The target is a stress-response A/B barrel domain-containing protein from Actinomycetota.

Target sequence: MLNHVVLMKFSDPGDAPVARDLLEGLKDRIGQIRELTVGLDTTGSALSYDLCLVTVHESADDLRGYQDHPAHLEVAGWIRPRLAARAVVDHES

Starting nanobody, numbered sequentially along the chain: QLQLVESGGGLVQAGGSMRLSCAASRNLFGVLMGWHRQAPGKQRELVAKIGSRSTDYADSVKGRFTISRDNTKNTVYLQMNSLKVEDTAVYYCAARDLITGENYWGQGTQVTVSS

Co-folded model of the target and the binder:
Amino acid sequence: MLNHVVLMKFSDPGDAPVARDLLEGLKDRIGQIRELTVGLDTTGSALSYDLCLVTVHESADDLRGYQDHPAHLEVAGWIRPRLAARAVVDHES
Amino acid sequence: QLQLVESGGGLVQAGGSMRLSCAASRNLFGVLMGWHRQAPGKQRELVAKIGSRSTDYADSVKGRFTISRDNTKNTVYLQMNSLKVEDTAVYYCAARDLITGENYWGQGTQVTVSS
Repeated sequence: MLNHVVLMKFSDPGDAPVARDLLEGLKDRIGQIRELTVGLDTTGSALSYDLCLVTVHESADDLRGYQDHPAHLEVAGWIRPRLAARAVVDHES
Repeated sequence: QLQLVESGGGLVQAGGSMRLSCAASRNLFGVLMGWHRQAPGKQRELVAKIGSRSTDYADSVKGRFTISRDNTKNTVYLQMNSLKVEDTAVYYCAARDLITGENYWGQGTQVTVSS
């Protein structure tokens, strides 16, 4: 299984809960997602991001299909201009 | 445009139960759904809201009311248990499109709780 882990920091932290709800809506719309979890940061330290997204995929092809899916593109189009920072780790489990 | 149609209101005795339904004219992707109520002479107040996986309730109804959604039917429900006379109000379905920021309201359904 391929784990796609994304950390997001928003220019306006109030956008993180909205992004969480939009991202959580993707699970039932995109068949290439095996699992999807979203967490909001609760500590607010100097190194903290605001949101952690984890998606699980059967393959790299499924990750690509997820990222190219129209529903993902719509959510990403809303999120991307609101981000101050983004980091990604893709790892097998 | 999003149209909302409430149903299920009516007369119920105190201590009883009632389920409200709200049918939306499109799928609920990216939509925050909720129920508000307005008692005579009072301001409209939030009762419950539901996102893709989260719920929130007014303190006055917590533990008695349950909001749920069925995305295959584009419908949101409010299960109201242990009803009290003070729950008497017109109940409105509300929706917010989180991407556009637009808000939509149903026409309301009357709930009357008799003692």

All structures and binding effects described here are computed, not measured.

The first mutant carries Phe29→Gln in CDR1 of the binder. In the starting design, which serves as the initial reference, this phenylalanine lies against Gly25, Leu26, Arg29, Ala71 and Val75 of the target. The mutation is predicted to destabilize the complex severely. No reliable bound arrangement emerges, probably because a polar amide is a poor substitute for an aromatic ring on this largely nonpolar patch.

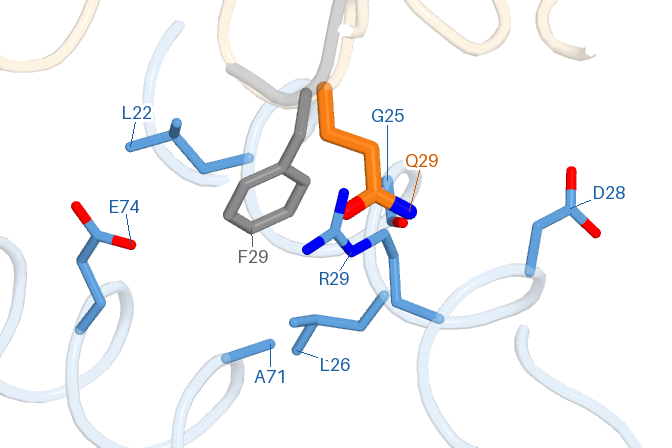
Phe29→Gln overlaid on the reference pose, with the old side chain in gray, the new one in orange and target residues, including Leu26, Arg29 and Ala71, in blue. Dashes in these pictures mark polar contacts in a single prediction; the discussion ignores those that don't recur across predictions.

The next mutant combines Phe29→Leu, at the same patch, with Gly51→Ile in CDR2, where the glycine only grazes target Asp21. It is predicted to bind far worse, and its position on the target is uncertain. Leucine may fill less of the space left by the ring, and isoleucine may crowd Asp21, but the two effects cannot be separated.

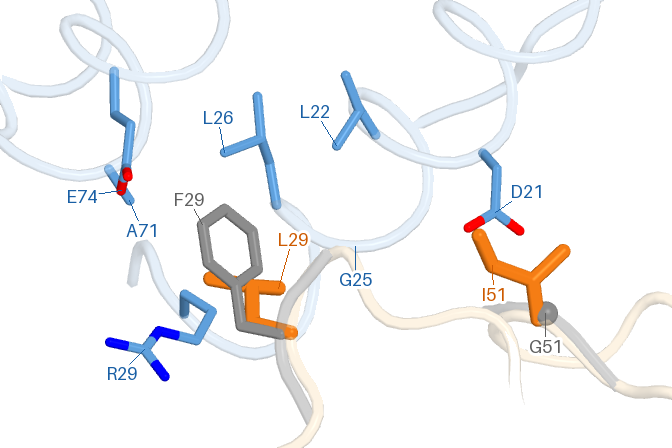
Phe29→Leu and Gly51→Ile overlaid on the reference pose, near target Asp21, Leu26 and Ala71.

Arg53→His in CDR2 and Leu98→Tyr in CDR3 replace side chains that rest on target Glu24 and Asp21, respectively. Together they are expected to reduce affinity greatly. The model gives no dependable placement; the loss of a positive charge beside Glu24 and the added bulk at binder position 98 are both plausible causes.

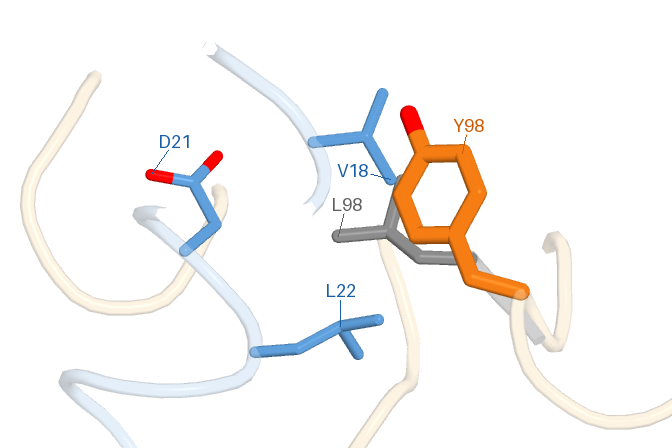
Leu98→Tyr beside target Val18, Asp21 and Leu22.

Ser54→Asn in CDR2 is paired with Leu98→Arg. Both original residues meet target Asp21, the serine only marginally. This mutant comes out behind in the prediction and has no well-defined binding mode. Although arginine could in principle pair with Asp21, its charge may be unwelcome near the target's nonpolar Val18 and Leu22, and the asparagine may share the blame.

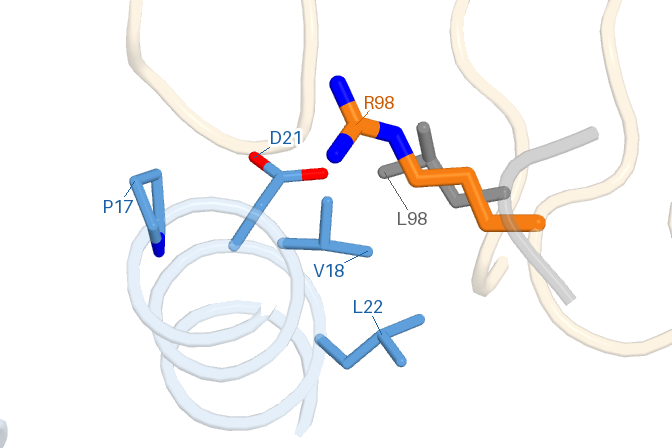
Leu98→Arg with target Pro17, Val18, Asp21 and Leu22.

In CDR1, Asn27→Tyr exchanges a residue that forms a hydrogen bond with target Arg29. The mutation is predicted to be highly damaging. The nanobody can no longer be placed with confidence, which suggests that a large phenolic side chain cannot reproduce the short polar link to the arginine.

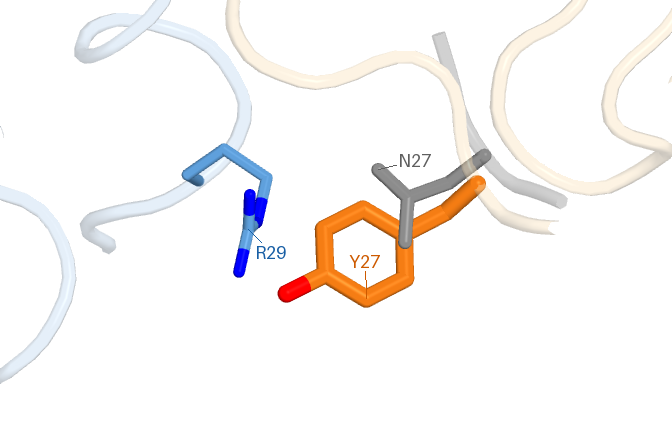
Asn27→Tyr next to target Arg29.

Phe29→Met puts a flexible thioether where the ring spans the target surface from Gly25 and Leu26 to Ala71 and Val75. Affinity is expected to fall sharply, and the bound geometry is left unresolved. Since methionine is also nonpolar, hydrophobicity alone seems insufficient here; the flat, rigid shape of phenylalanine probably matters too.

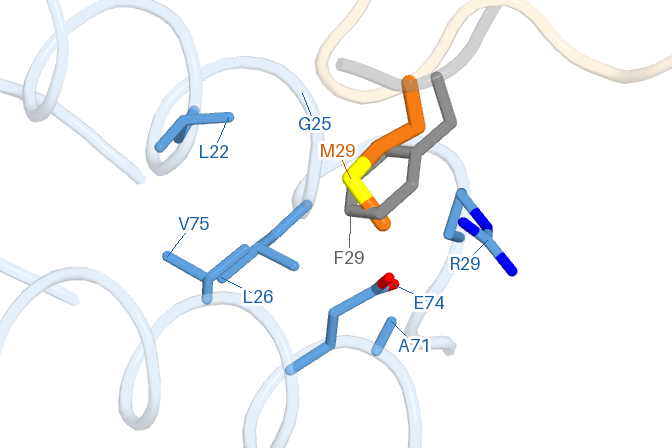
Phe29→Met among target Gly25, Leu26, Arg29, Ala71 and Val75.

Gly51→Ala adds a methyl group where the binder just brushes target Asp21. The mutation is predicted to stabilize the complex, and this mutant becomes the reference. Ala51 now sits against Asp21, and its neighbors adjust: binder Arg53 gains a hydrogen bond to the backbone of target Leu36, binder Leu98 moves from target Asp21 to Val18, and binder Ser52 gives up its hydrogen bonds with Asp21. The methyl probably fills a small gap, and the shift gives the leucine a more suitable, nonpolar partner.

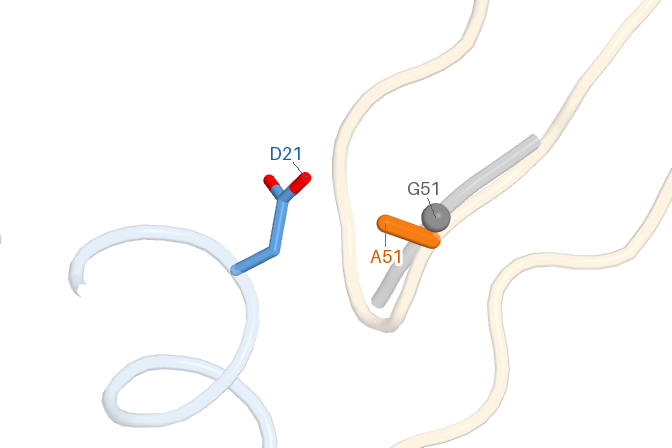
Gly51→Ala beside target Asp21.

Ala51→Leu further enlarges the side chain that abuts target Asp21. Compared with the new reference, the mutant is predicted to bind much worse, with no trustworthy orientation on the target. A space that accepts a methyl group is apparently too small for leucine.

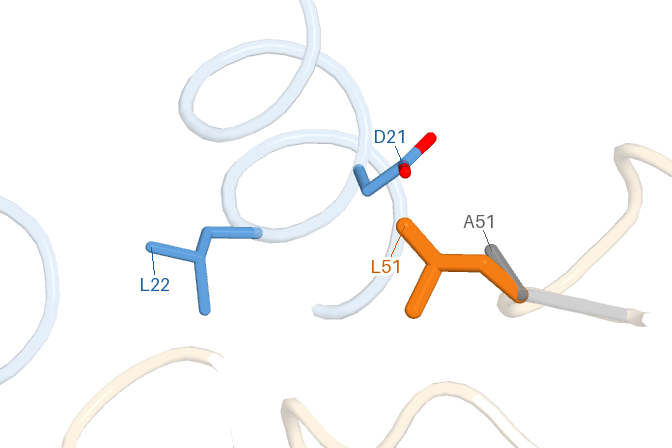
Ala51→Leu overlaid on the reference pose, with target Asp21 and Leu22.

With Phe29→His, a smaller, more polar ring takes over the position facing target Gly25, Leu26, Arg29, Ala71 and Val75. The prediction puts this mutant far behind. Histidine keeps only the contact with Arg29, and binder Arg53 loses its bond to target Leu36. An aromatic ring as such does not seem to be enough, as the patch appears to need the size and nonpolar face of phenylalanine as well.

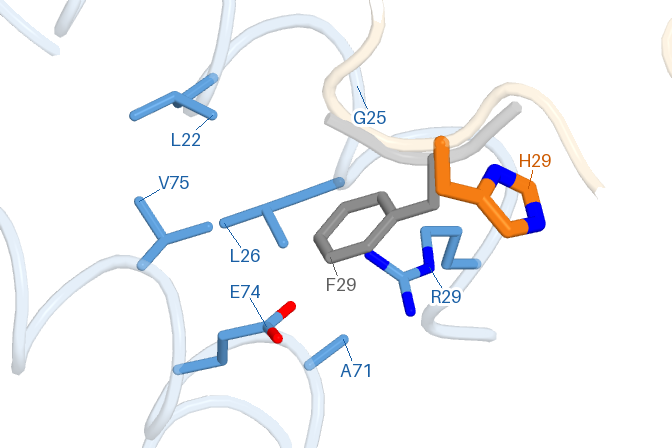
Phe29→His among target Gly25, Leu26, Arg29, Ala71 and Val75.

Asn27→Asp alters the hydrogen-bonding partner of target Arg29, while Ile99→Phe in CDR3 alters a residue lying against target Leu22, Glu74 and Trp78. The pair is expected to enhance affinity, and both mutations join Ala51 in the reference. Asp27 forms a salt bridge with Arg29, adding charge complementarity with almost no change in shape. Phe99 keeps the contacts of isoleucine, also reaches target Val75, and hydrogen-bonds to Trp78 through its backbone. Either mutation could account for the gain, and both may contribute.

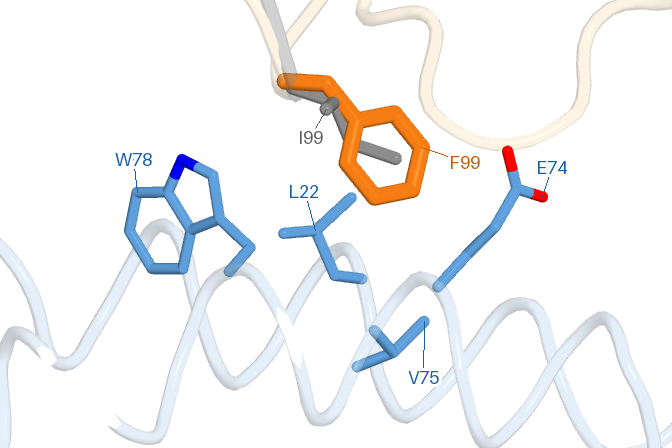
Ile99→Phe with target Leu22, Glu74, Val75 and Trp78.

Leu28→Ile changes a CDR1 residue with no persistent target contact, and Phe99→Ile removes the ring from target Leu22, Glu74, Val75 and Trp78. The combination is predicted to destabilize the complex strongly. Ile28 likewise makes no lasting contact, while Ile99 lacks both the Val75 contact and the backbone bond to Trp78. New hydrogen bonds from binder Ser52 to the backbone of target Asp21 and Gly25 do not compensate. Loss of the ring is the likelier cause, although Ile28 could affect the shape of its loop.

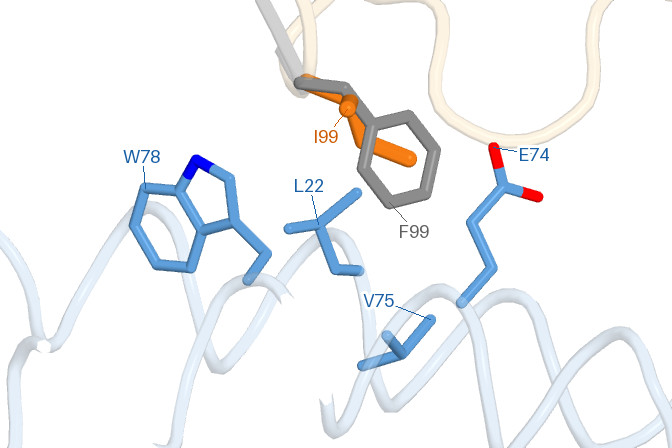
Phe99→Ile with target Leu22, Glu74, Val75 and Trp78.

Another mutant joins Ser52→Ala in CDR2 with Leu98→Val. In the current reference, the serine touches target Glu24 and the leucine covers target Val18 and Leu22. Predicted binding is much worse. Both new residues retain these contacts, and Val98 even reaches target Trp78, but binder Phe99 loses its backbone bond to that tryptophan. A β-branched residue may shift CDR3, though removal of the serine hydroxyl could also matter.

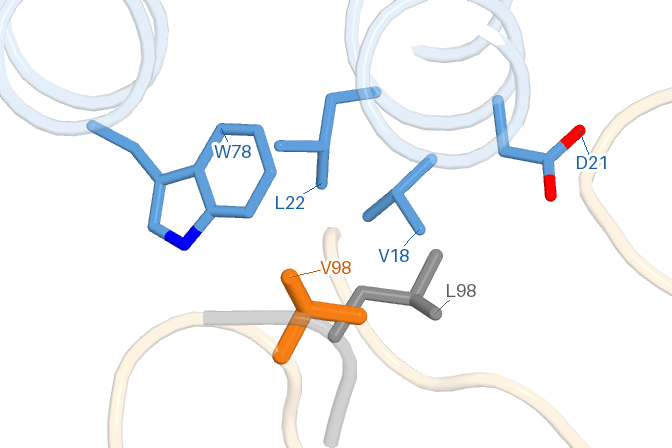
Leu98→Val near target Val18, Asp21, Leu22 and Trp78.

Ala51→His places a ring at the contact with target Asp21, and Phe99→Asp places a carboxylate at the contact with target Leu22, Glu74, Val75 and Trp78. These mutations are predicted to be very damaging, and no credible complex is obtained. Histidine is probably too large for its site, while aspartate would bring a negative charge onto a mostly nonpolar surface beside Glu74.

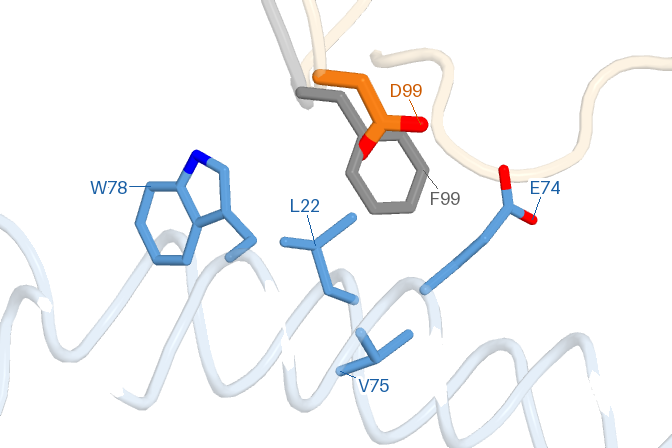
Phe99→Asp overlaid on the reference pose, with target Leu22, Glu74, Val75 and Trp78.

Ala51→Gly withdraws the methyl group from target Asp21, and Phe99→Leu substitutes an aliphatic side chain for the ring beside target Val75 and Trp78. The mutant comes out behind the reference in the prediction. Gly51 scarcely reaches Asp21, which instead forms hydrogen bonds with binder Ser52. Leu99 still meets target Leu22, Glu74 and Trp78, but misses Val75 and the backbone bond. Looser packing at either site could explain the decline.

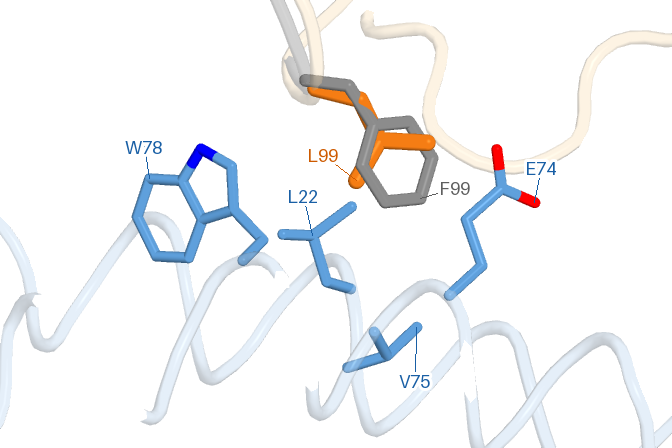
Phe99→Leu with target Leu22, Glu74, Val75 and Trp78.

Leu98→Ile and Phe99→Leu change adjacent CDR3 residues that together cover target Val18, Leu22, Glu74, Val75 and Trp78. A large reduction in affinity is expected. Ile98 trades Val18 for Trp78, and Leu99 again lacks the Val75 contact and the backbone bond. Binder Ser52 also leaves target Glu24 and bonds to Asp21. Both replacements are hydrophobic, so the fault probably lies in their fit.

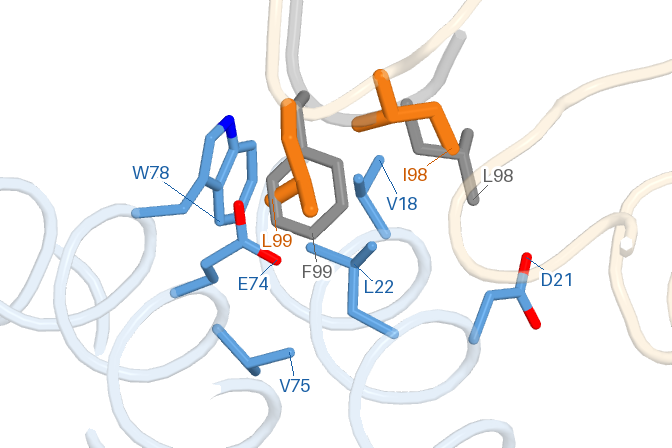
Leu98→Ile and Phe99→Leu among target Val18, Leu22, Val75 and Trp78.

Ser54→Thr modifies a residue that now forms a hydrogen bond with target Asp21, and Leu98→Ile accompanies it at the contact with target Val18 and Leu22. This mutant is predicted to bind far worse. Both residues keep their partners, with Thr54 adding a hydrogen bond to target Arg20 and Ile98 a contact with target Trp78. However, binder Ser52 moves from target Glu24 to Asp21, and binder Phe99 loses its backbone bond to Trp78. The same loss accompanies Val98, which hints that β-branching here disturbs the loop, although no mutant tests this alone.

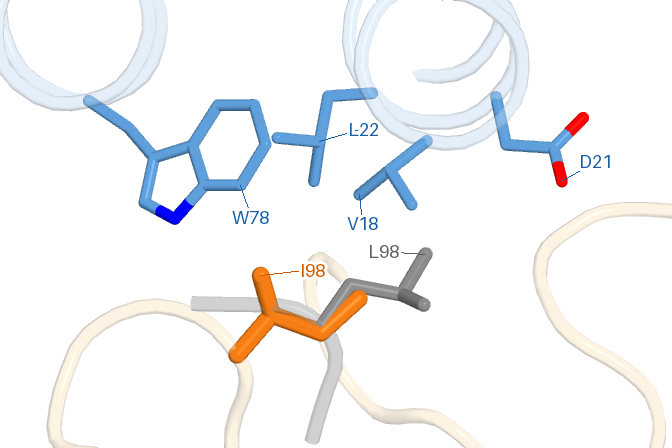
Leu98→Ile near target Val18, Asp21, Leu22 and Trp78.

Phe99→Pro introduces a small cyclic residue in place of the ring that contacts target Leu22, Glu74, Val75 and Trp78. It is predicted to destabilize the complex greatly. Proline preserves the backbone hydrogen bond to Trp78, but its side chain meets only Leu22. The bond therefore seems insufficient without broad packing, and proline may also constrain the loop.

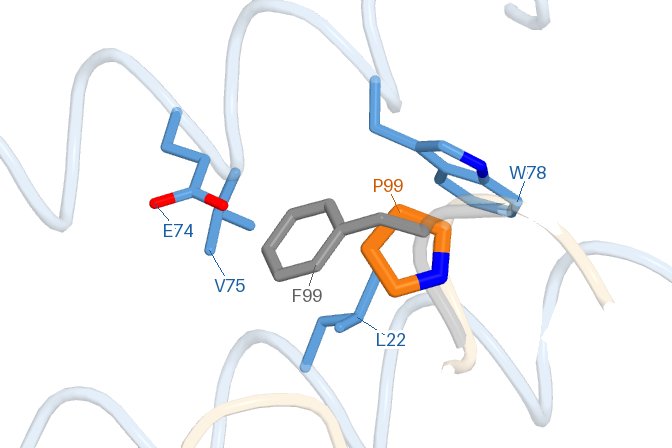
Phe99→Pro with target Leu22, Glu74, Val75 and Trp78.

The best design overall carries Asn27→Asp, Gly51→Ala and Ile99→Phe. It is predicted to bind far better than the starting nanobody, and its interface is modelled with confidence.

Final sequence: QLQLVESGGGLVQAGGSMRLSCAASRDLFGVLMGWHRQAPGKQRELVAKIASRSTDYADSVKGRFTISRDNTKNTVYLQMNSLKVEDTAVYYCAARDLFTGENYWGQGTQVTVSS

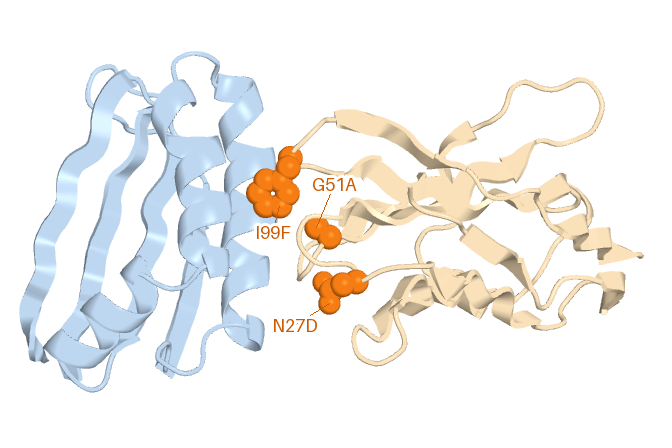
The whole final complex, with the target in pale blue, the binder in pale orange and the side chains that differ from the start as orange spheres.

The predictions favor a binder that sets two phenylalanines against the target's helices. Phe29 covers target Gly25, Leu26, Arg29, Ala71 and Val75, while Phe99 covers target Leu22, Glu74, Val75 and Trp78 and bonds to Trp78 through its backbone. Beside it, leucine at binder position 98 suits target Val18 and Leu22. Binder position 51 does best with alanine against target Asp21, and position 27 with a short polar residue facing target Arg29, an aspartate in the best design. Binder Ser52 and Arg53 complete the interface at target Glu24, and binder Ser54 at Asp21.

The same predictions argue against smaller, polar or aliphatic replacements for either phenylalanine, and against bulky residues at binder positions 27 and 51. β-branched, aromatic and charged residues at position 98 also look unfavorable, although that evidence comes only from double mutants. Extra hydrogen bonds from CDR2 are not predicted to make up for a disturbed fit of CDR3.